# Tuning a minibinder against DNA polymerase III subunit beta

The starting design is an 82-residue minibinder that lays its third helix across loops and a short helical stretch of its target, DNA polymerase III subunit beta from Fusobacterium. Everything said here about structures and binding comes from computational prediction rather than measurement.

Target sequence: MKFSIEREKLISILSEYNNILRDNPIKPVIAGLKIVAKDNLVTFIGTNLEVELIKKIEAVVDVPGEIVIKHALLLEYIKLLDEQTIQFTLDKGFINVHQAEFSILDNESYPSINELEIKPLLKIEGSPFVQLLDKTKFAASQSTDNIQINCVRVVFKMDELNLVSTDSYRLLFLKEAIPCLENREISVPMETVNILCKLLKDYPNEITVGYQNDTLIITWNDSYFSSKTIALQYPDFKTILRISSFEKSMEFNVTELKSALKKVMTVAKTSLDAKFGAKFTFSGKTLVINAFSGKAKINQKVNMIKNGEDFKASLNCKFLAEYIDNLSKNVIISGTNSSSMFEVKEINNDNYIYILMPLAFRE

Starting binder: GEEVIKEIEKFDFEEFDKIKDKEVLLFKLVYLQSKIIDALMLAIKNGPEEDIELLKKLLDEAKKVEISEMKDFALRVYKESQ

Predicted complex (target, then binder):
Amino acid sequence: MKFSIEREKLISILSEYNNILRDNPIKPVIAGLKIVAKDNLVTFIGTNLEVELIKKIEAVVDVPGEIVIKHALLLEYIKLLDEQTIQFTLDKGFINVHQAEFSILDNESYPSINELEIKPLLKIEGSPFVQLLDKTKFAASQSTDNIQINCVRVVFKMDELNLVSTDSYRLLFLKEAIPCLENREISVPMETVNILCKLLKDYPNEITVGYQNDTLIITWNDSYFSSKTIALQYPDFKTILRISSFEKSMEFNVTELKSALKKVMTVAKTSLDAKFGAKFTFSGKTLVINAFSGKAKINQKVNMIKNGEDFKASLNCKFLAEYIDNLSKNVIISGTNSSSMFEVKEINNDNYIYILMPLAFRE
Amino acid sequence: GEEVIKEIEKFDFEEFDKIKDKEVLLFKLVYLQSKIIDALMLAIKNGPEEDIELLKKLLDEAKKVEISEMKDFALRVYKESQ
Repeated sequence: MKFSIEREKLISILSEYNNILRDNPIKPVIAGLKIVAKDNLVTFIGTNLEVELIKKIEAVVDVPGEIVIKHALLLEYIKLLDEQTIQFTLDKGFINVHQAEFSILDNESYPSINELEIKPLLKIEGSPFVQLLDKTKFAASQSTDNIQINCVRVVFKMDELNLVSTDSYRLLFLKEAIPCLENREISVPMETVNILCKLLKDYPNEITVGYQNDTLIITWNDSYFSSKTIALQYPDFKTILRISSFEKSMEFNVTELKSALKKVMTVAKTSLDAKFGAKFTFSGKTLVINAFSGKAKINQKVNMIKNGEDFKASLNCKFLAEYIDNLSKNVIISGTNSSSMFEVKEINNDNYIYILMPLAFRE
Repeated sequence: GEEVIKEIEKFDFEEFDKIKDKEVLLFKLVYLQSKIIDALMLAIKNGPEEDIELLKKLLDEAKKVEISEMKDFALRVYKESQ
């Protein structure tokens, strides 16, 4: 095996695998990156058994072959080289790269990975797409014990794209007027969501999002990404959104509310009643947020731009802060009483809606 | 069978009886519905053929039952699966 690749292109390709490849005690070979050189093409293949990434690049191939190597040390070494072209030569269980050599893994035990034919659902820029995932993922269950909700639910419609997440205590709904090619719902596993958010964070060009059977597929340029999906029944979020009603609405400056919640959380994280629990008193023109711990007490005041009617409730400050941190305009908190559901959204924005359950209220 | 029983047993139905707000209760019942549907689908896939027709009827009911009745439906399915 002998081939050459431009240094800058190689650095870019190897860096994309940083968040996919990991040690696996059951199948150690998948910690490595598979490299196939033939027909003036070099193919990079990586997987963690949940996701797969295949990248292809034109390159000079003097002798065809295939290897599996751990990419991290190779990437570090290549970043320090001055050469514009990086040369690889396989010799007796080592891949030689200029003045260094790297040991190879057993190629024959590497799983067979085949590109599936994509059925397209959506064409969109990469960075905008993963920004929608990133805004949505925080409200999902973080526990693999609850697999059906350890995901972001993506709803593709002809004129609209919806994203939904829930952990059974709160629900986040995001709607964008983005046309899709087919009506379909896909539950994207949280691990996949996190990988995509890192992989495509700064990718400005078009991607194609689609599927084949129960596999999510994303393609761009000479890249193929696939992921298992969750085929379990997702909760009927449409019913939750339809039945929600609220008698009282309170308006806040977003910067002031963000700041107040950060201060309250320093005490509320060890709250005696419930972790991150605080009492919210909406009265007159002021919200007072009270929290207690064994070592601290806080009574944080926040001005209200509008108050619907006076009332009290106990809410999770961390759940509120996670959503409000994604906002930039005035915040509307809506509720009815201390035991009702709450809605949180930006003023004049019905496209990014948060439903939050109250904590048990005691005087 | 056994899959449905195990899934229903994860829920504390006495806690459902303590929920006074109708909308909060319905939110929790929507989650219960999704769990029962998943358990019935698994039982159909893995169960003996003589049970499949009954399980398919229960699955169709689970999708169509009024959300407010989901708790009583779950308890009926639990009793019938024993």

At one end of the binding helix, E23 and the nearby loop residue D21 meet serines on the target. In the middle, binder residues V24, L26, F27, V30 and Y31 cover a largely nonpolar surface that includes target P235, I240, I243, M341 and M357. At the far end, binder S34, K35, I37 and D38 sit around target Q148 and Q233. This design is the first lead, and each mutant is built on the current lead and compared with it.

Mutant 1 is L26P/Y31E/K35M. In the lead, L26 touches target I243, Y31 hydrogen-bonds to target N146 beside I149 and S168, and K35 rests on target Q148. This variant is predicted to be a worse binder than the current lead. Its placement is uncertain, but proline may disturb the helix, and glutamate replaces an interface ring with a charge.

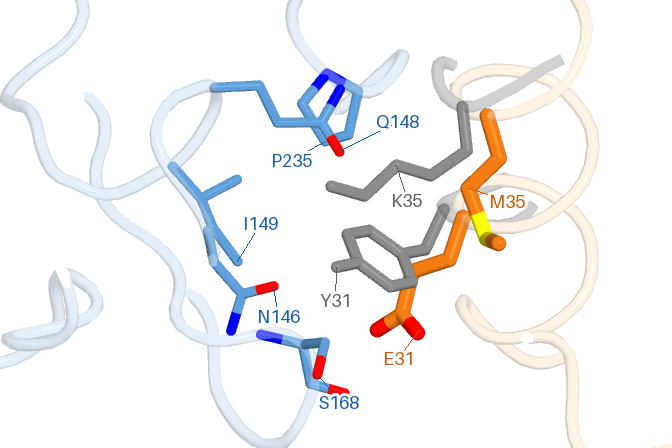
Y31E and K35M, overlaid on the lead's pose near target N146, Q148, I149 and S168, with old side chains gray, new ones orange and target residues blue. Only one of the repeated predictions is pictured each time, with dashes for its possible hydrogen bonds; a bond that most other predictions lack is treated as absent in the text.

Mutant 2 is E23S/V30L/D38N. E23 hydrogen-bonds to target S245, V30 nestles among target P235, D236, T239 and I240, and D38 bonds to target Q148 and the Q233 backbone. With these changes, the modelled association seems to deteriorate. No reliable pose emerges, and no single change can be blamed.

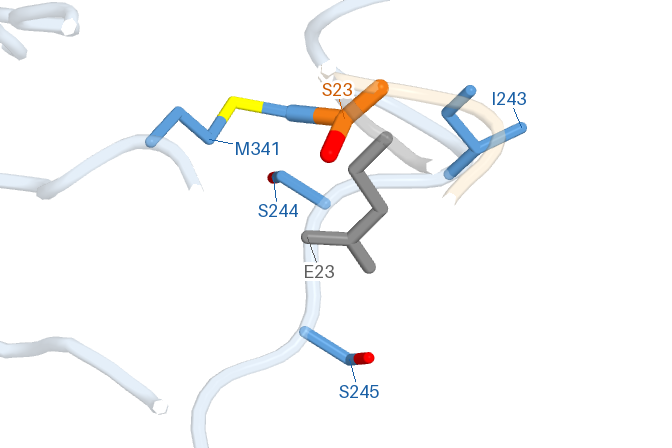
E23S beside target I243, S244, S245 and M341.

Mutant 3 is D38E alone, lengthening the side chain that lies against target L232 and bonds to Q148 and Q233. Afterward, the binder is expected to hold the target more loosely than the current lead does. The new contacts are unresolved, but since the charge is unchanged, the extra length is probably a poor fit.

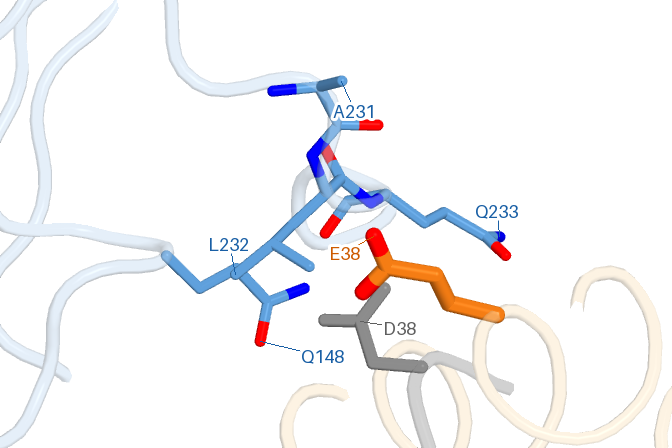
D38E among target Q148, A231, L232 and Q233.

Mutant 4 is D21A/E23H/K35E. D21 touches target S339 and S340, E23 bonds to target S245, and K35 leans on target Q148. The prediction is a far worse binder, with no dependable placement. Disturbing polar contacts at both ends of the helix may be too much at once.

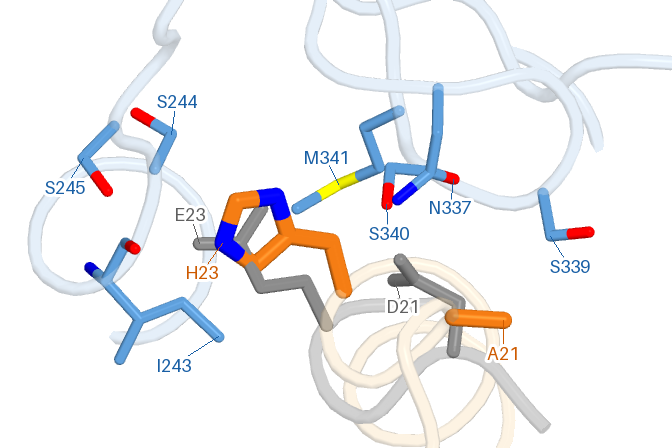
E23H and D21A near target S244, S245, S339 and S340.

Mutant 5 is Y31F, which removes the hydroxyl from a residue that bonds to target N146 and touches I149 and S168. With this change, the computed association seems to improve greatly. The ring keeps target S168 and trades its other partners for T166, P235 and I240. Without a hydroxyl to satisfy, it can probably settle into more nonpolar surroundings. This mutant becomes the current lead.

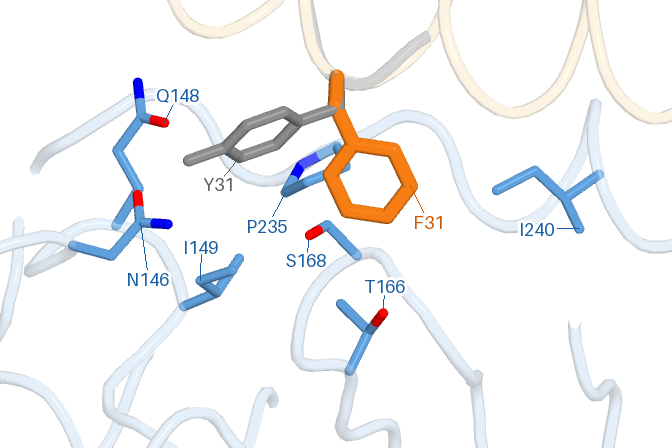
Y31F among target N146, I149, T166, S168, P235 and I240.

Mutant 6 is V24Y/S34T/D38N. V24 touches target S340 and M357, while S34 and D38 both bond to target Q148 and contact Q233. After these changes, the binder is predicted to hold on more tightly. Y24 meets target M357 and P358, T34 lies along target Q233, Y234 and P235, and N38 keeps the bond to the Q233 backbone. The bonds to Q148 disappear. Threonine's added methyl group may improve the fit, though its effect is not isolated. All three changes carry forward.

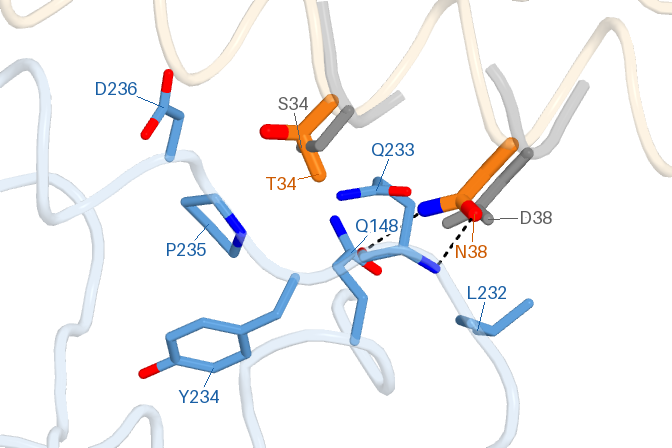
S34T and D38N near target Q148, L232, Q233, Y234 and P235.

Mutant 7 is D21N/K28H/F31Y. D21 sits by target S339 and S340, K28 bonds to the backbone of target S168, and F31 reaches target I240. This variant is a far worse binder in the prediction. N21 keeps the same neighbors, but H28 only grazes the target, and binder K35 loses a bond to target N146. Y31 gains a bond to target T166 while losing I240. Given mutant 5, the restored hydroxyl is a likely contributor.

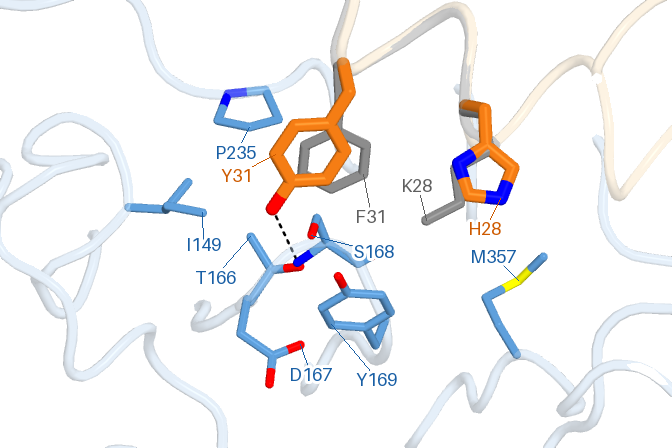
F31Y and K28H near target T166, S168, P235 and M357.

Mutant 8 is Y24A, removing a ring that rests on target M357 and P358. The modelled association seems to hold, and the lead stays as it is. A24 merely brushes target S339 and M357, and binder K28 loses its bond to target S168. Neither the ring nor that bond appears essential.

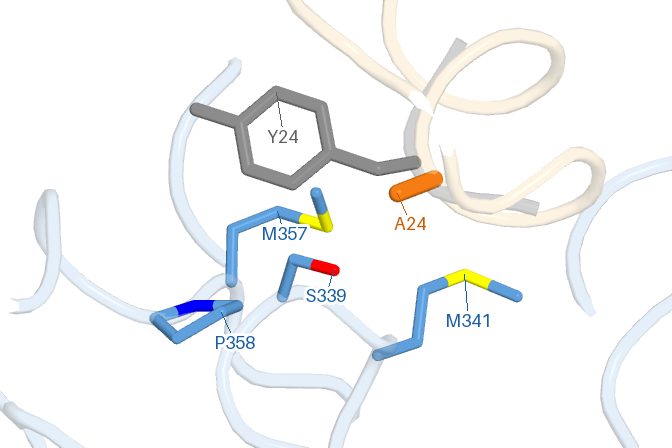
Y24A beside target S339, M341, M357 and P358.

Mutant 9 is Y24L/I37N/I67H. Y24 covers target M357 and P358, I37 touches target Q233, and I67, on the fifth helix, skims target T239. The resulting grip is predicted to be looser than the current lead's. L24 adds target M341, N37 bonds to Q233, and H67 meets D236 and T239. Meanwhile, binder F27 loses target Y169, F31 loses I240, and K28 loses its bond to S168. The gains at the edges may come at the expense of the central rings.

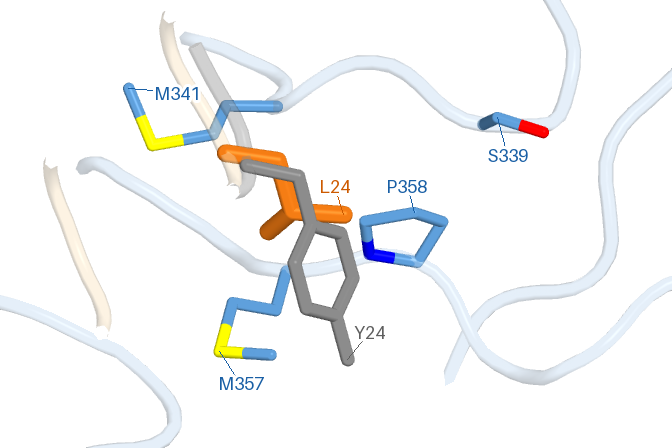
Y24L near target S339, M341, M357 and P358.

Mutant 10 is D21Q/F27L. D21 touches target S339 and S340, and F27 is surrounded by target S168, Y169, I240, M341 and M357. This variant is computed to be a far worse binder, and its pose is unresolved. Leucine may underfill the ring's pocket, although the change at position 21 could also matter.

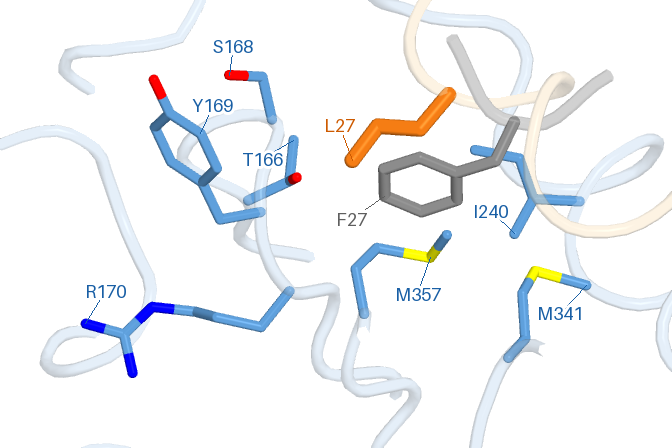
F27L, overlaid on the lead's pose among target S168, Y169, I240, M341 and M357.

Mutant 11 is Y24V/S81L. Y24 lies on target M357 and P358, while S81, on the fifth helix, has no lasting contact with the target. With this pair, the predicted association seems to improve. The restored V24 touches target S340 and M357, and binder K35 regains target Q148. L81 also stays off the interface. Leucine might stabilize its helix, but the contacts do not clearly explain the gain. This becomes the current lead.

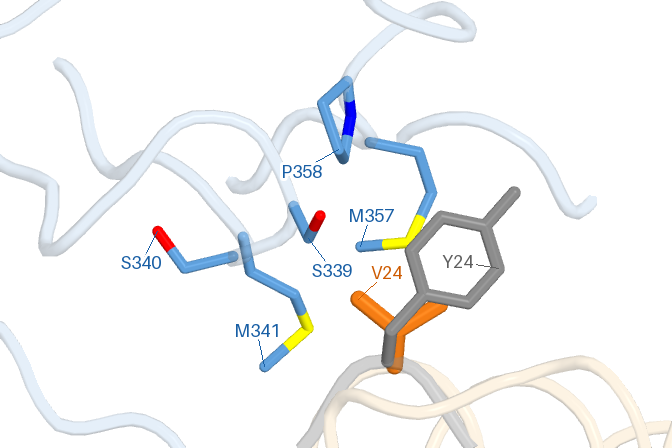
Y24V beside target S340, M357 and P358.

Mutant 12 is F27W/N38S/I67Q. F27 sits among target S168, I240, M341 and M357, N38 contacts target L232 and Q233, and I67 grazes target T239. After these changes, the binder is expected to hold on more loosely. W27 bonds to the S168 backbone and also reaches target Y169, R170, L171 and I355. S38 keeps the bond to the Q233 backbone but otherwise loses that contact, and Q67 brushes target D236. Tryptophan may crowd the pocket, though the contacts alone do not explain the decline.

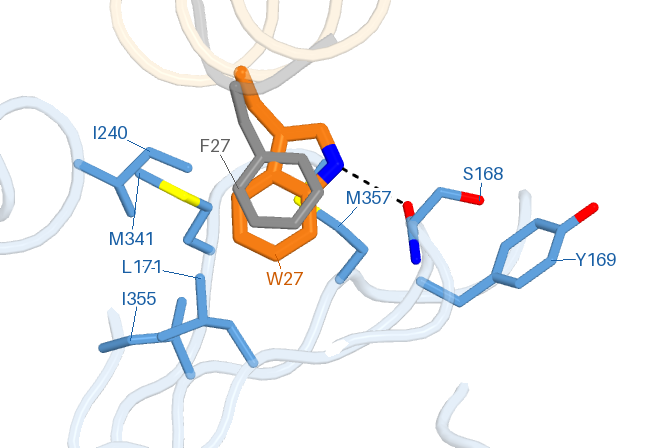
F27W among target S168, Y169, L171, M341, I355 and M357.

Mutant 13 is K28L/F31I/K35E. K28 now only skims target S168 and Y169, F31 contacts target T166, S168, P235 and I240, and K35 bonds to target N146. The variant is predicted to bind worse than the current lead. L28 reaches target M357, E35 bonds to Q148 instead of N146, and I31 loses T166 and I240. Isoleucine is probably too short to stand in for the ring.

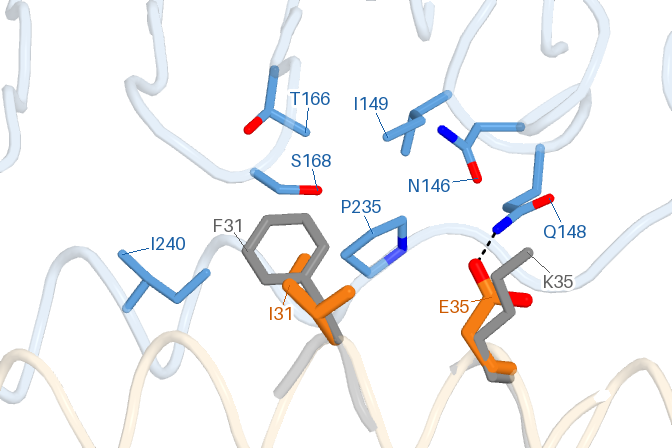
F31I and K35E near target N146, Q148, T166, P235 and I240.

Mutant 14 is E23K/V24L. E23 touches target S244 and bonds to the side chain and backbone of S245, while V24 meets target S340 and M357. The computed association seems to hold, so the lead is unchanged. K23 still bonds to the S245 side chain, and L24 keeps M357. A serine hydroxyl can donate or accept a hydrogen bond, which may explain why the charge reversal is tolerated.

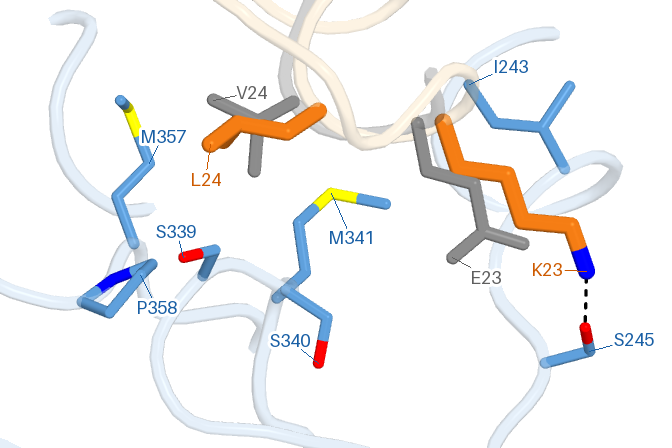
E23K and V24L near target S245, S340 and M357.

Mutant 15 is V30R/F31Y/K35L. V30 and F31 share target P235 and I240, while K35 engages target N146 and Q148. After these changes, the binder is predicted to hold on far more loosely, with no trustworthy pose. A likely reason is that a bulky charged group and a hydroxyl face a mostly nonpolar patch, while leucine cannot replace lysine's hydrogen bond.

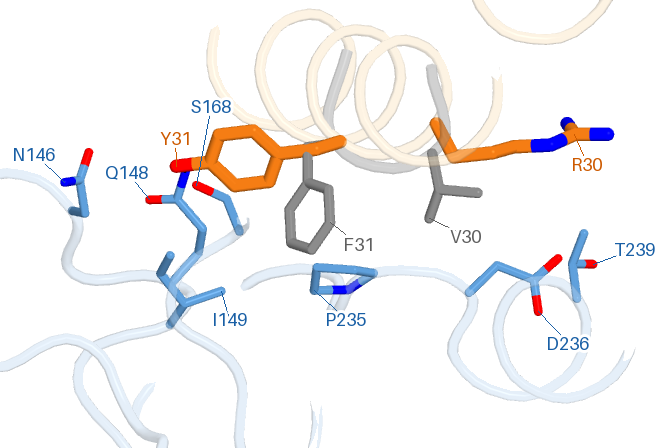
F31Y and V30R near target N146, S168, P235, D236 and T239.

The best design overall is mutant 11, which differs from the start by Y31F/S34T/D38N/S81L. It is predicted to bind far better than the starting design, and its interface is modelled with confidence.

Final binder: GEEVIKEIEKFDFEEFDKIKDKEVLLFKLVFLQTKIINALMLAIKNGPEEDIELLKKLLDEAKKVEISEMKDFALRVYKELQ

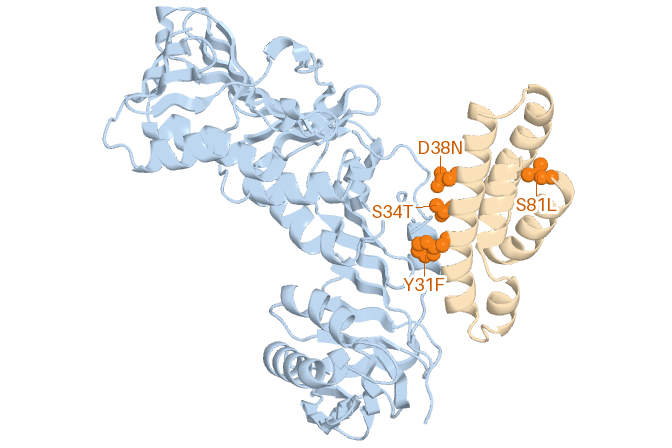
The final complex, with the target pale blue, the binder pale orange and side chains that differ from the start as orange spheres.

For this target, the predictions favor a nonpolar center on the binding helix: F27 against target M341 and M357, with compact V30 and aromatic F31 against target P235 and I240. The case for phenylalanine over tyrosine at position 31 is the clearest, because that change is tested alone. Farther along, they favor T34 and N38 beside target L232 through P235, with K35 reaching target N146.

At the other end, position 23 seems to accept either charge when it can bond to target S245, and position 24 tolerates several sizes, with valine sufficient. D21 is prudent to keep, since every mutant replacing it fares far worse, though always alongside other changes. The predictions argue against a hydroxyl at 31 and glutamate at 38. Less directly, they disfavor proline within the helix, charge at 30 or 31, and resizing either central ring.